User: The target is an HTH cro/C1-type domain-containing protein, possibly just one domain of it, and the binder is a nanobody. What is the site like?

Target: MQSPLRILRKSQGMTLSCVAKGVDIDPGNLSRIERGQQIASLDIAERLVRFFSGKINELEILYPHRYSNCTGASTDIKPQE

Starting nanobody: EVQLLESGGGEVQPGGSLRLSCAASGFTVSDEFMSWYRQAPGKQREWVSVITAWGLIDYAESVKGRFTISRDNAKNTLYLQMSSLRAEDTAVYYCTSLLGDGRSIWDTVNYWGQGTLVTVKP

Predicted starting complex, target first:
């Protein structure tokens, strides 16, 4: 499953270790959270939202199955002339 | 109103160096995720490096130790210092920023510059 958090992290090229360091959690915990195998605490969810400057919200982190099938998440916008 | 203007590309011999610049307007570079991507002819765009709003930096394994991302907040400019260049580094390099109002990942927009061509001659 590709959760919104995993999609965002990978789209920005960031490693699990980089994000985990930025929010002060174990990379294994982050991996399970982004795969939907562990529910983030409210505190961890808030730290992740802050880490990504609000480009993802707490619901997308806490309930990844609810939001995992959003299509059209292309980050590839053509340059303006 | 949002603009990303890359410069500094050119032709270089293997082992050479280039510094790419990305002048930003319409937002503050230090508040956002800023990245470099590249696209070689016939290949998919690939991530190169990121600097977060918090100052955390990461690199693709293929460029680690050879490329350095940085920013100058006073000039609102992102940089990519490239050294020990190889033929496989030939690509159009893009400066990117992930912008949005923070409501959802699906309301978030990547802005891309026009790209600057780096050619490493065989």
């Amino acid at each position: 499953m590709q959760s919104p958090l995993r999609i965002l992290r990978k789209s920005q090229g960031m490693t699990l270790s980089c994000v985990a360091k930025g929010v002060d959690i174990d990379p294994g915990n982050l991996s399970r959270i982004e795969r939907g195998q562990q529910i983030a605490s409210l505190d961890i969810a808030e730290r992740l939202v802050r880490f990504f400057s609000g480009k993802i919200n707490e619901l997308e982190i806490l309930y990844p199955h609810r939001y995992s099938n959003c299509t059209g998440a292309s980050t590839d916008i053509k340059p303006q002339e | 109103e949002v603009q990303l203007l890359e410069s500094g590309g050119g032709e270089v011999q293997p082992g050479g160096s280039l510094r790419l610049s990305c002048a930003a307007s319409g937002f503050t570079v230090s508040d956002e995720f800023m990245s470099w991507y590249r696209q070689a002819p016939g290949k998919q765009r690939e991530w190169v490096s990121v600097i977060t709003a918090w100052g955390l930096i990461d690199y693709a394994e293929s460029v680690k130790g050879r490329f350095t991302i940085s920013r100058d907040n006073a000039k609102n400019t992102l940089y990519l210092q490239m050294s020990s260049l190889r033929a496989e580094d030939t690509a159009v390099y893009y400066c990117t920023s992930l912008l949005g109002d923070g409501r959802s990942i699906w309301d978030t927009v990547n802005y891309w510059g026009q790209g600057t061509l780096v050619t490493v001659k065989p």

Reply: The site combines helices, their adjoining loops and a short strand near the target's C-terminus. Every structure described here, and every gain, loss or lack of change, is computed rather than measured. Residues are numbered sequentially along each chain, without an antibody scheme. Each step mutates the best nanobody so far, called the template.

User: What does Trp54 to Asp do in CDR2?

Reply: The starting nanobody cannot be placed reliably on the target, so the partners of Trp54 are unknown. Predicted binding is stronger with Asp, and this becomes the template. Asp54 only grazes target Arg50, so removing the large indole may matter more than any new contact.

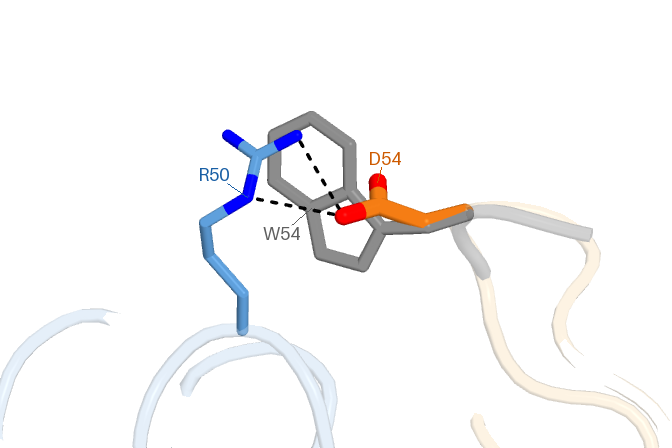
Trp54 to Asp near target Arg50, with the old binder laid onto the new pose, the old side chain gray, the new one orange and target residues blue. Here and below, any dashes link polar atoms that lie close in one sampled model; the text follows the consensus of the predictions, so the two can differ.

User: And Leu56 to Ile?

Reply: Leu56, also in CDR2, rests against target Gly22 and Phe51. Predicted affinity is about the same, so the template stays. Ile keeps both contacts, as suits a similar hydrophobic residue, though binder Leu98 loses touch with target Leu8.

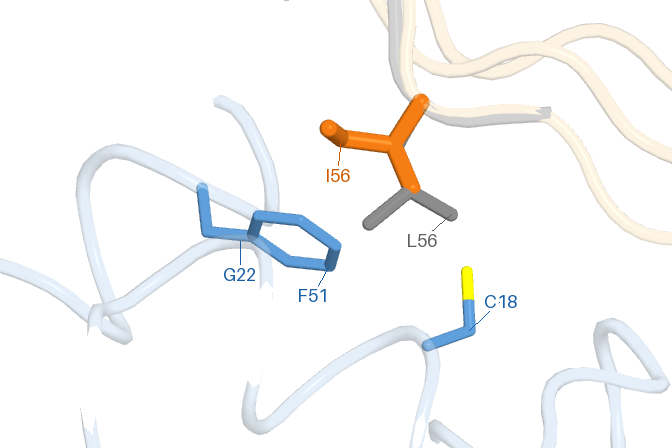
Leu56 to Ile near target Cys18, Gly22 and Phe51, with the old binder laid onto the new pose.

User: What about Leu98 to Phe with Ser104 to Asp, in CDR3?

Reply: Leu98 lies against target Leu8, Gln12 and Lys55, and Ser104 hydrogen-bonds to target Glu60. The pair is predicted to destabilize the complex greatly and is dropped. No reliable pose remains. Phe may crowd its neighbors, or Asp may repel the glutamate, but this step cannot separate the two.

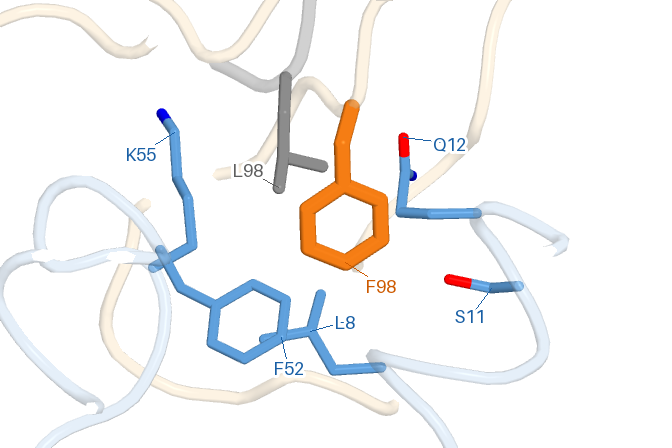
Leu98 to Phe among target Leu8, Gln12, Phe52 and Lys55.

User: How does Asp58 to Val fare?

Reply: Asp58 in CDR2 touches target Cys18 and forms a salt bridge with target Lys21. The variant is predicted to bind far better and becomes the template. Val gives up the bridge but contacts target Cys18 and Phe51, while binder Tyr37 gains a hydrogen bond to target Gln12. This nonpolar patch probably suits a small hydrophobic group better than a carboxylate, which is costly to take out of water.

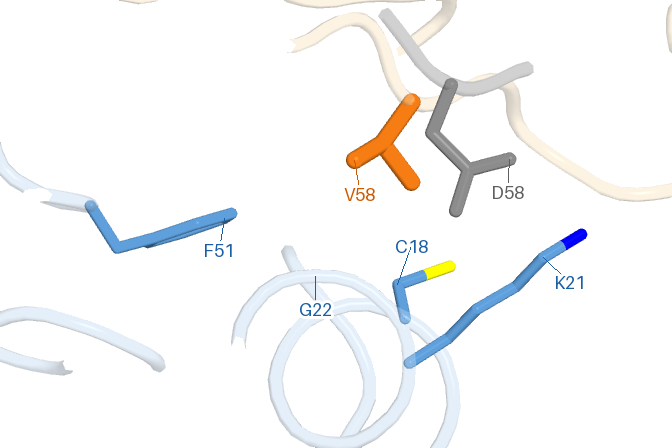
Asp58 to Val beside target Cys18, Lys21, Gly22 and Phe51.

User: What happens with Thr108 to Trp plus Asn110 to Val?

Reply: In CDR3, Thr108 leans on target Lys55 and hydrogen-bonds to its backbone, while Asn110 hydrogen-bonds to target Gln12. Predicted affinity is lower, and neither is kept. Trp adds contacts with target Leu8 and Thr75. Val also meets that threonine but cannot bond to the glutamine, and binder Ile105 stops packing against target Glu60. The added contacts apparently fail to offset the disruption, though either mutation could be responsible.

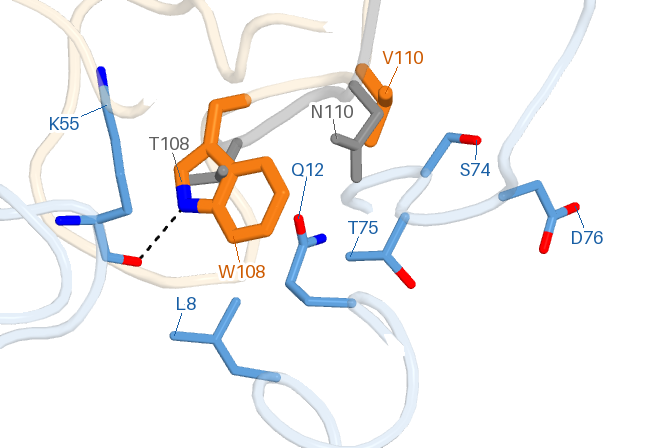
Thr108 to Trp and Asn110 to Val near target Leu8, Gln12, Lys55 and Thr75.

User: And Asp54 to Gln with Ile105 to Leu?

Reply: Asp54 skims target Arg50. Ile105 in CDR3 nestles among target Pro4, Ile7, Leu8, Glu60 and Ala73, its backbone bonding to target Lys55 and Glu60. This step is predicted to weaken binding, so the template stands. Gln remains marginal, while Leu keeps the backbone bonds but loses packing with target Glu60 and Ala73. Isoleucine's shape may fit better, although that mutation is not tested alone.

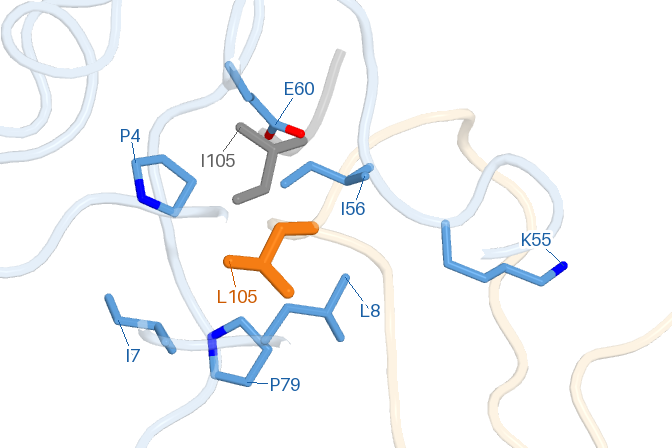
Ile105 to Leu among target Pro4, Ile7, Leu8 and Glu60.

User: What does Gly100 to Trp do?

Reply: Gly100 in CDR3 makes only slight contact with target Lys55. Predicted binding is weaker, and Gly stays. Trp hardly engages the lysine either. Binder Trp106 replaces Ile105 against target Ile7, and binder Arg103 and Ser104 lose hydrogen bonds to target Asn57 and Glu60. The loop may need glycine's small size or flexibility.

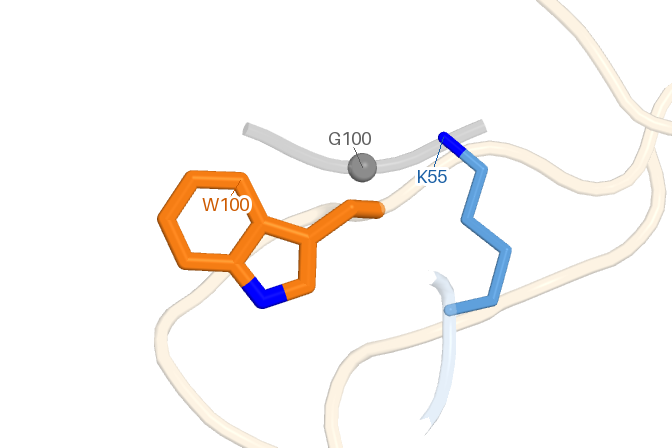
Gly100 to Trp near target Lys55.

User: How about Leu56 to Ile together with Trp106 to Gln?

Reply: Leu56 contacts target Gly22 and Phe51, and Trp106 in CDR3 lies along target Cys70, Thr71 and Gly72. The pair is predicted to stabilize the complex, and both enter the template. Ile keeps the same partners, while Gln only brushes target Glu60 and Cys70. Binder Arg45 gains a salt bridge with target Asp76, and binder Val109 and Tyr111 reach target Ile77. Since Ile56 alone is neutral on an earlier template, losing the indole is the likelier cause, perhaps letting the target's strand settle against the nanobody.

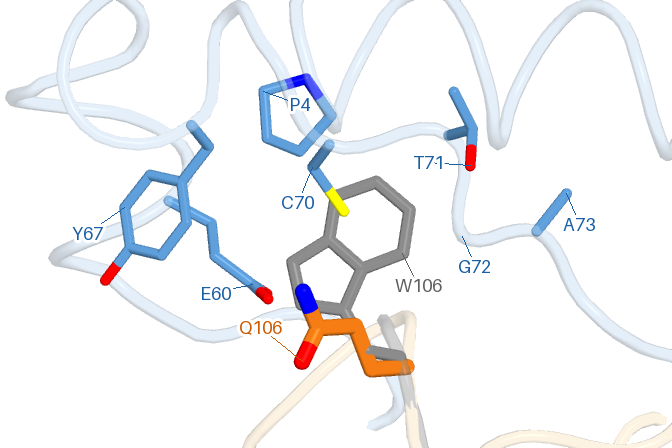
Trp106 to Gln near target Glu60, Cys70, Thr71 and Gly72.

User: What about Asn110 to Thr?

Reply: Asn110 now hydrogen-bonds to target Gln12 and Asp76 and pairs backbones with target Thr75 and Ile77. Predicted binding is essentially unchanged, and the template stays. Thr retains only the bond to target Gln12, and binder Arg45 loses its salt bridge. The contacts do not explain why these losses cost so little.

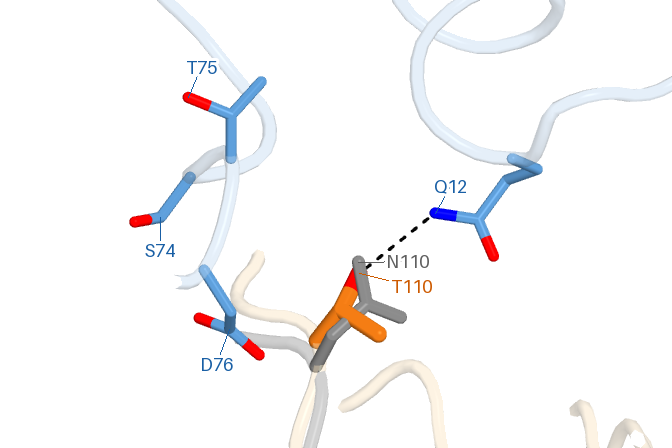
Asn110 to Thr beside target Gln12, Thr75 and Asp76.

User: And Thr52 to Phe with Val109 to Asn?

Reply: Thr52 in CDR2 sits against target Phe51, and Val109 in CDR3 against target Ile77. Predicted affinity is far lower, so both are discarded. The nanobody has no dependable placement. Phe may be too large, or polar Asn may suit the isoleucine poorly.

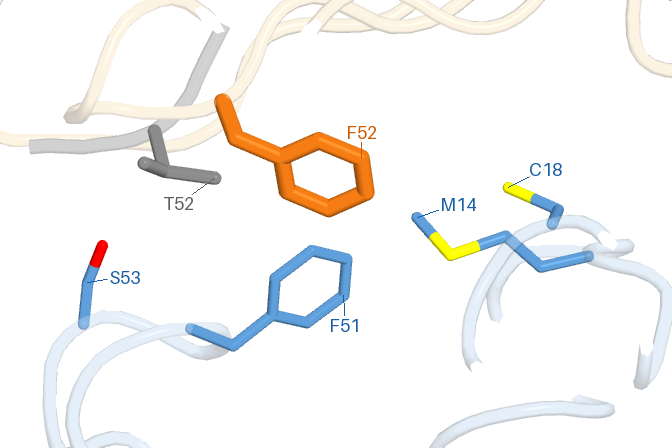
Thr52 to Phe near target Met14, Cys18, Phe51 and Ser53.

User: What comes of Glu32 to Asp plus Leu98 to Phe?

Reply: Glu32 in CDR1 forms a salt bridge with target Lys55, which binder Leu98 also touches. This variant is predicted to bind far worse and is set aside. Asp preserves the bridge and Phe adds target Leu8, while binder Ile105 loses packing with target Glu60. These shifts hardly explain so large a drop. Phe98 appears in two strongly unfavorable pairs, making it a suspect without proving it responsible.

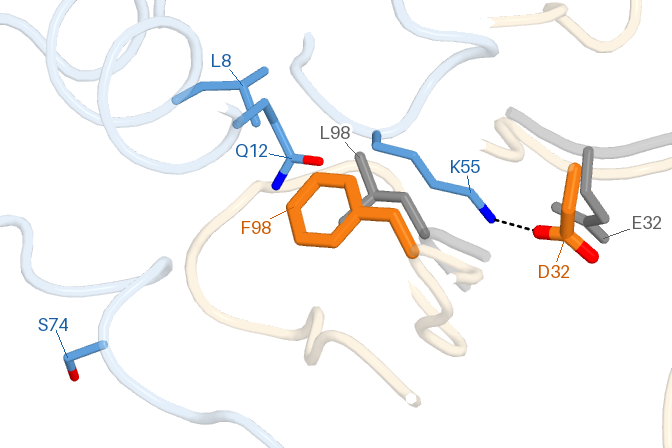
Leu98 to Phe and Glu32 to Asp near target Leu8, Gln12 and Lys55.

User: How does Phe33 to Leu fare?

Reply: Phe33 in CDR1 spans target Gln12, Phe51 and Phe52. The mutation is predicted to weaken binding and is not kept. Leu holds both phenylalanines and gains a backbone bond to target Ser53, but no longer reaches target Gln12, which also loses its bond to binder Tyr37. The broader ring probably fills this surface better.

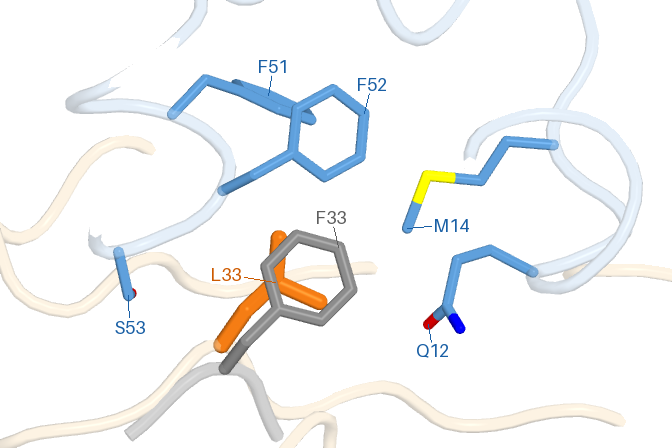
Phe33 to Leu among target Gln12, Phe51, Phe52 and Ser53.

User: What does Asn110 to Tyr do?

Reply: Asn110 links target Gln12 with the target's strand from Thr75 to Ile77. With Tyr, predicted binding is much weaker, so Asn stays. The ring presses against target Gln12 and Thr75, backbone pairing shifts to target Ser74 and Asp76, and binder Phe33 and Tyr37 lose interactions with target Gln12. Because Thr is tolerated, excess bulk is the likely problem.

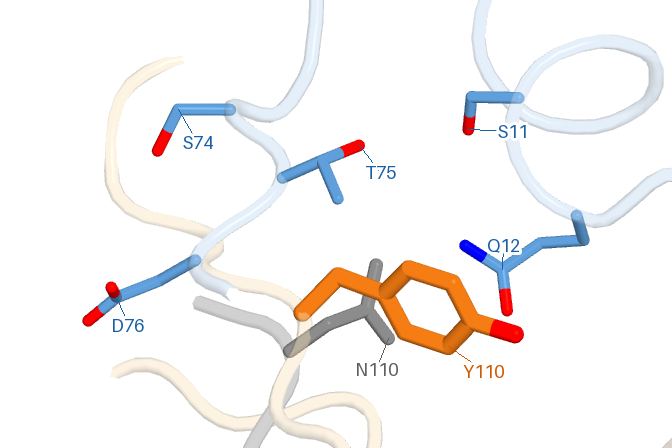
Asn110 to Tyr beside target Gln12, Ser74, Thr75 and Asp76.

User: And Thr52 to Trp?

Reply: Thr52 contacts target Phe51. This mutation is predicted to destabilize the complex severely and is rejected. As with the variant carrying Phe here, no trustworthy pose emerges, suggesting there is no room for a large ring.

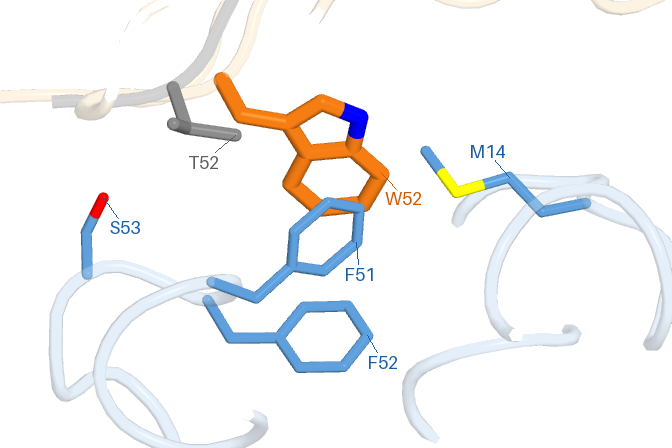
Thr52 to Trp near target Met14, Phe51, Phe52 and Ser53.

User: What about Ile57 to Thr?

Reply: Ile57 in CDR2 has no consistent target partner. Predicted affinity holds about level, and the template is unchanged. Thr makes no lasting contact either, which probably explains the tolerance, although binder Trp112 loses contacts with target Ile77 and Lys78.

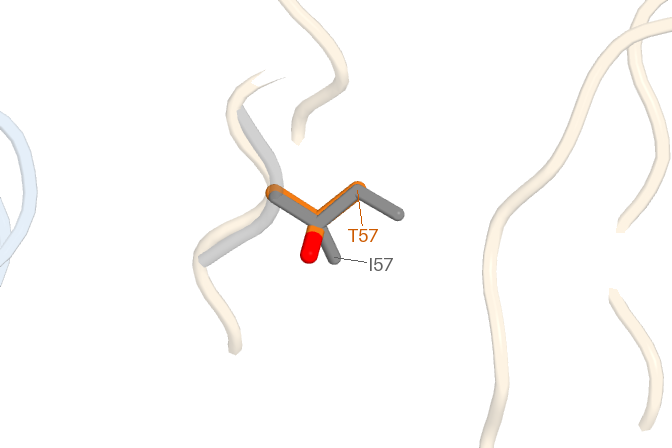
Ile57 to Thr, with no target residue close enough to draw.

User: How about Ala53 to Glu with Thr108 to His?

Reply: The backbone of Ala53 in CDR2 hydrogen-bonds to target Ser53, and Thr108 touches target Lys55. The variant is predicted to bind worse and is dropped. Both contacts survive, and His adds a bond to the lysine's backbone. However, binder Ile105 loses its own bond to that backbone and its packing with target Glu60. CDR3 may be displaced, but neither mutation can be singled out.

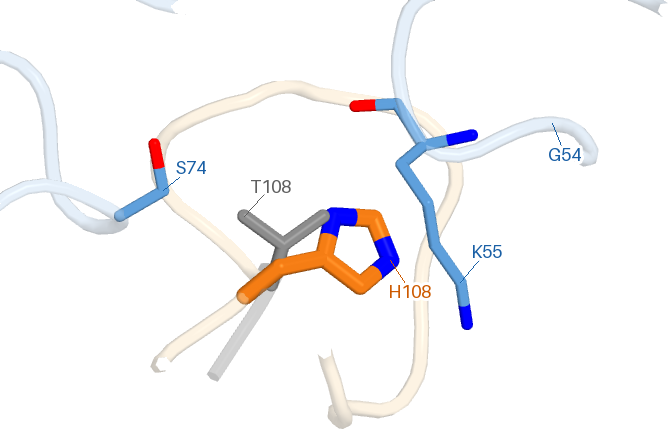
Thr108 to His near target Gly54, Lys55 and Ser74.

User: What happens with Asp54 to Phe?

Reply: In this template, Asp54 forms a salt bridge with target Arg50. Predicted binding is much the same, so Asp stays. Phe lies against the arginine, and binder Ala53 gains packing with target Ser53. These contacts may substitute for the bridge, so a negative charge seems unnecessary here.

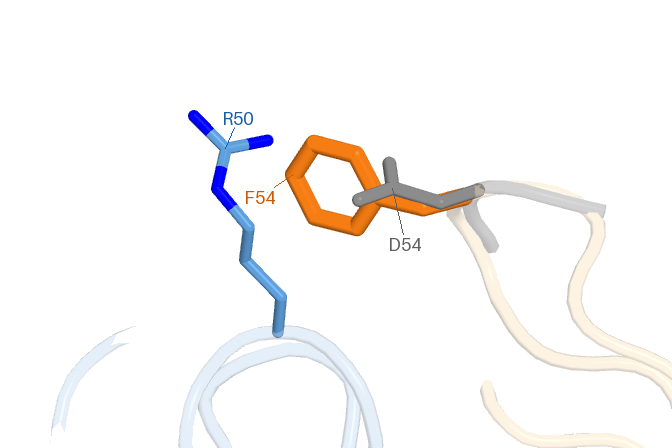
Asp54 to Phe beside target Arg50.

User: Which design ranks best overall?

Reply: The one carrying Trp54 to Asp, Leu56 to Ile, Asp58 to Val and Trp106 to Gln. Its predicted affinity is far higher than the starting nanobody's, and its interface is modelled with moderate confidence.

Final nanobody: EVQLLESGGGEVQPGGSLRLSCAASGFTVSDEFMSWYRQAPGKQREWVSVITADGIIVYAESVKGRFTISRDNAKNTLYLQMSSLRAEDTAVYYCTSLLGDGRSIQDTVNYWGQGTLVTVKP

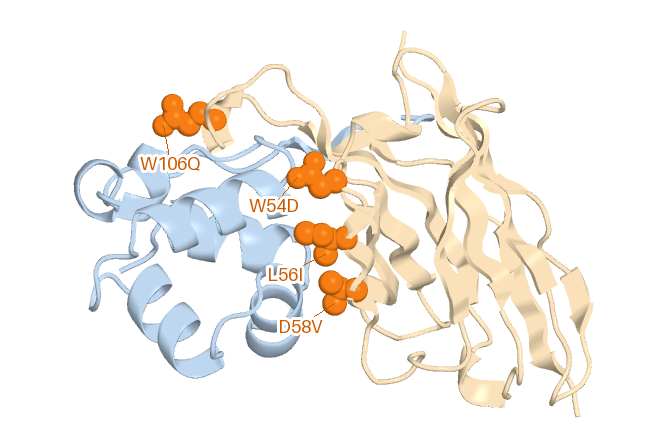
The whole final complex, with the target pale blue, the binder pale orange and side chains that differ from the start as orange spheres.

User: What does this target want from a binder?

Reply: The predictions favor hydrophobic cover around target Phe51: an aromatic ring at binder position 33, Leu or Ile at 56, and Val rather than Asp at 58. They favor keeping binder Ile105 against target Pro4, Ile7 and Leu8, with Gly100 in the same loop. The modelled polar anchors join binder Glu32 to target Lys55, binder Ser104 to target Glu60, and binder Tyr37 and Asn110 to target Gln12.

On the binder, position 110 suits a compact polar residue, Asn or Thr, while 54 accepts Asp or Phe and 57 accepts Ile or Thr. The predictions argue against Trp at 52, 54 and 100 and Tyr at 110. With less certainty, because the evidence comes from paired mutations, they also favor avoiding Phe at 52 and 98 and Trp at 106.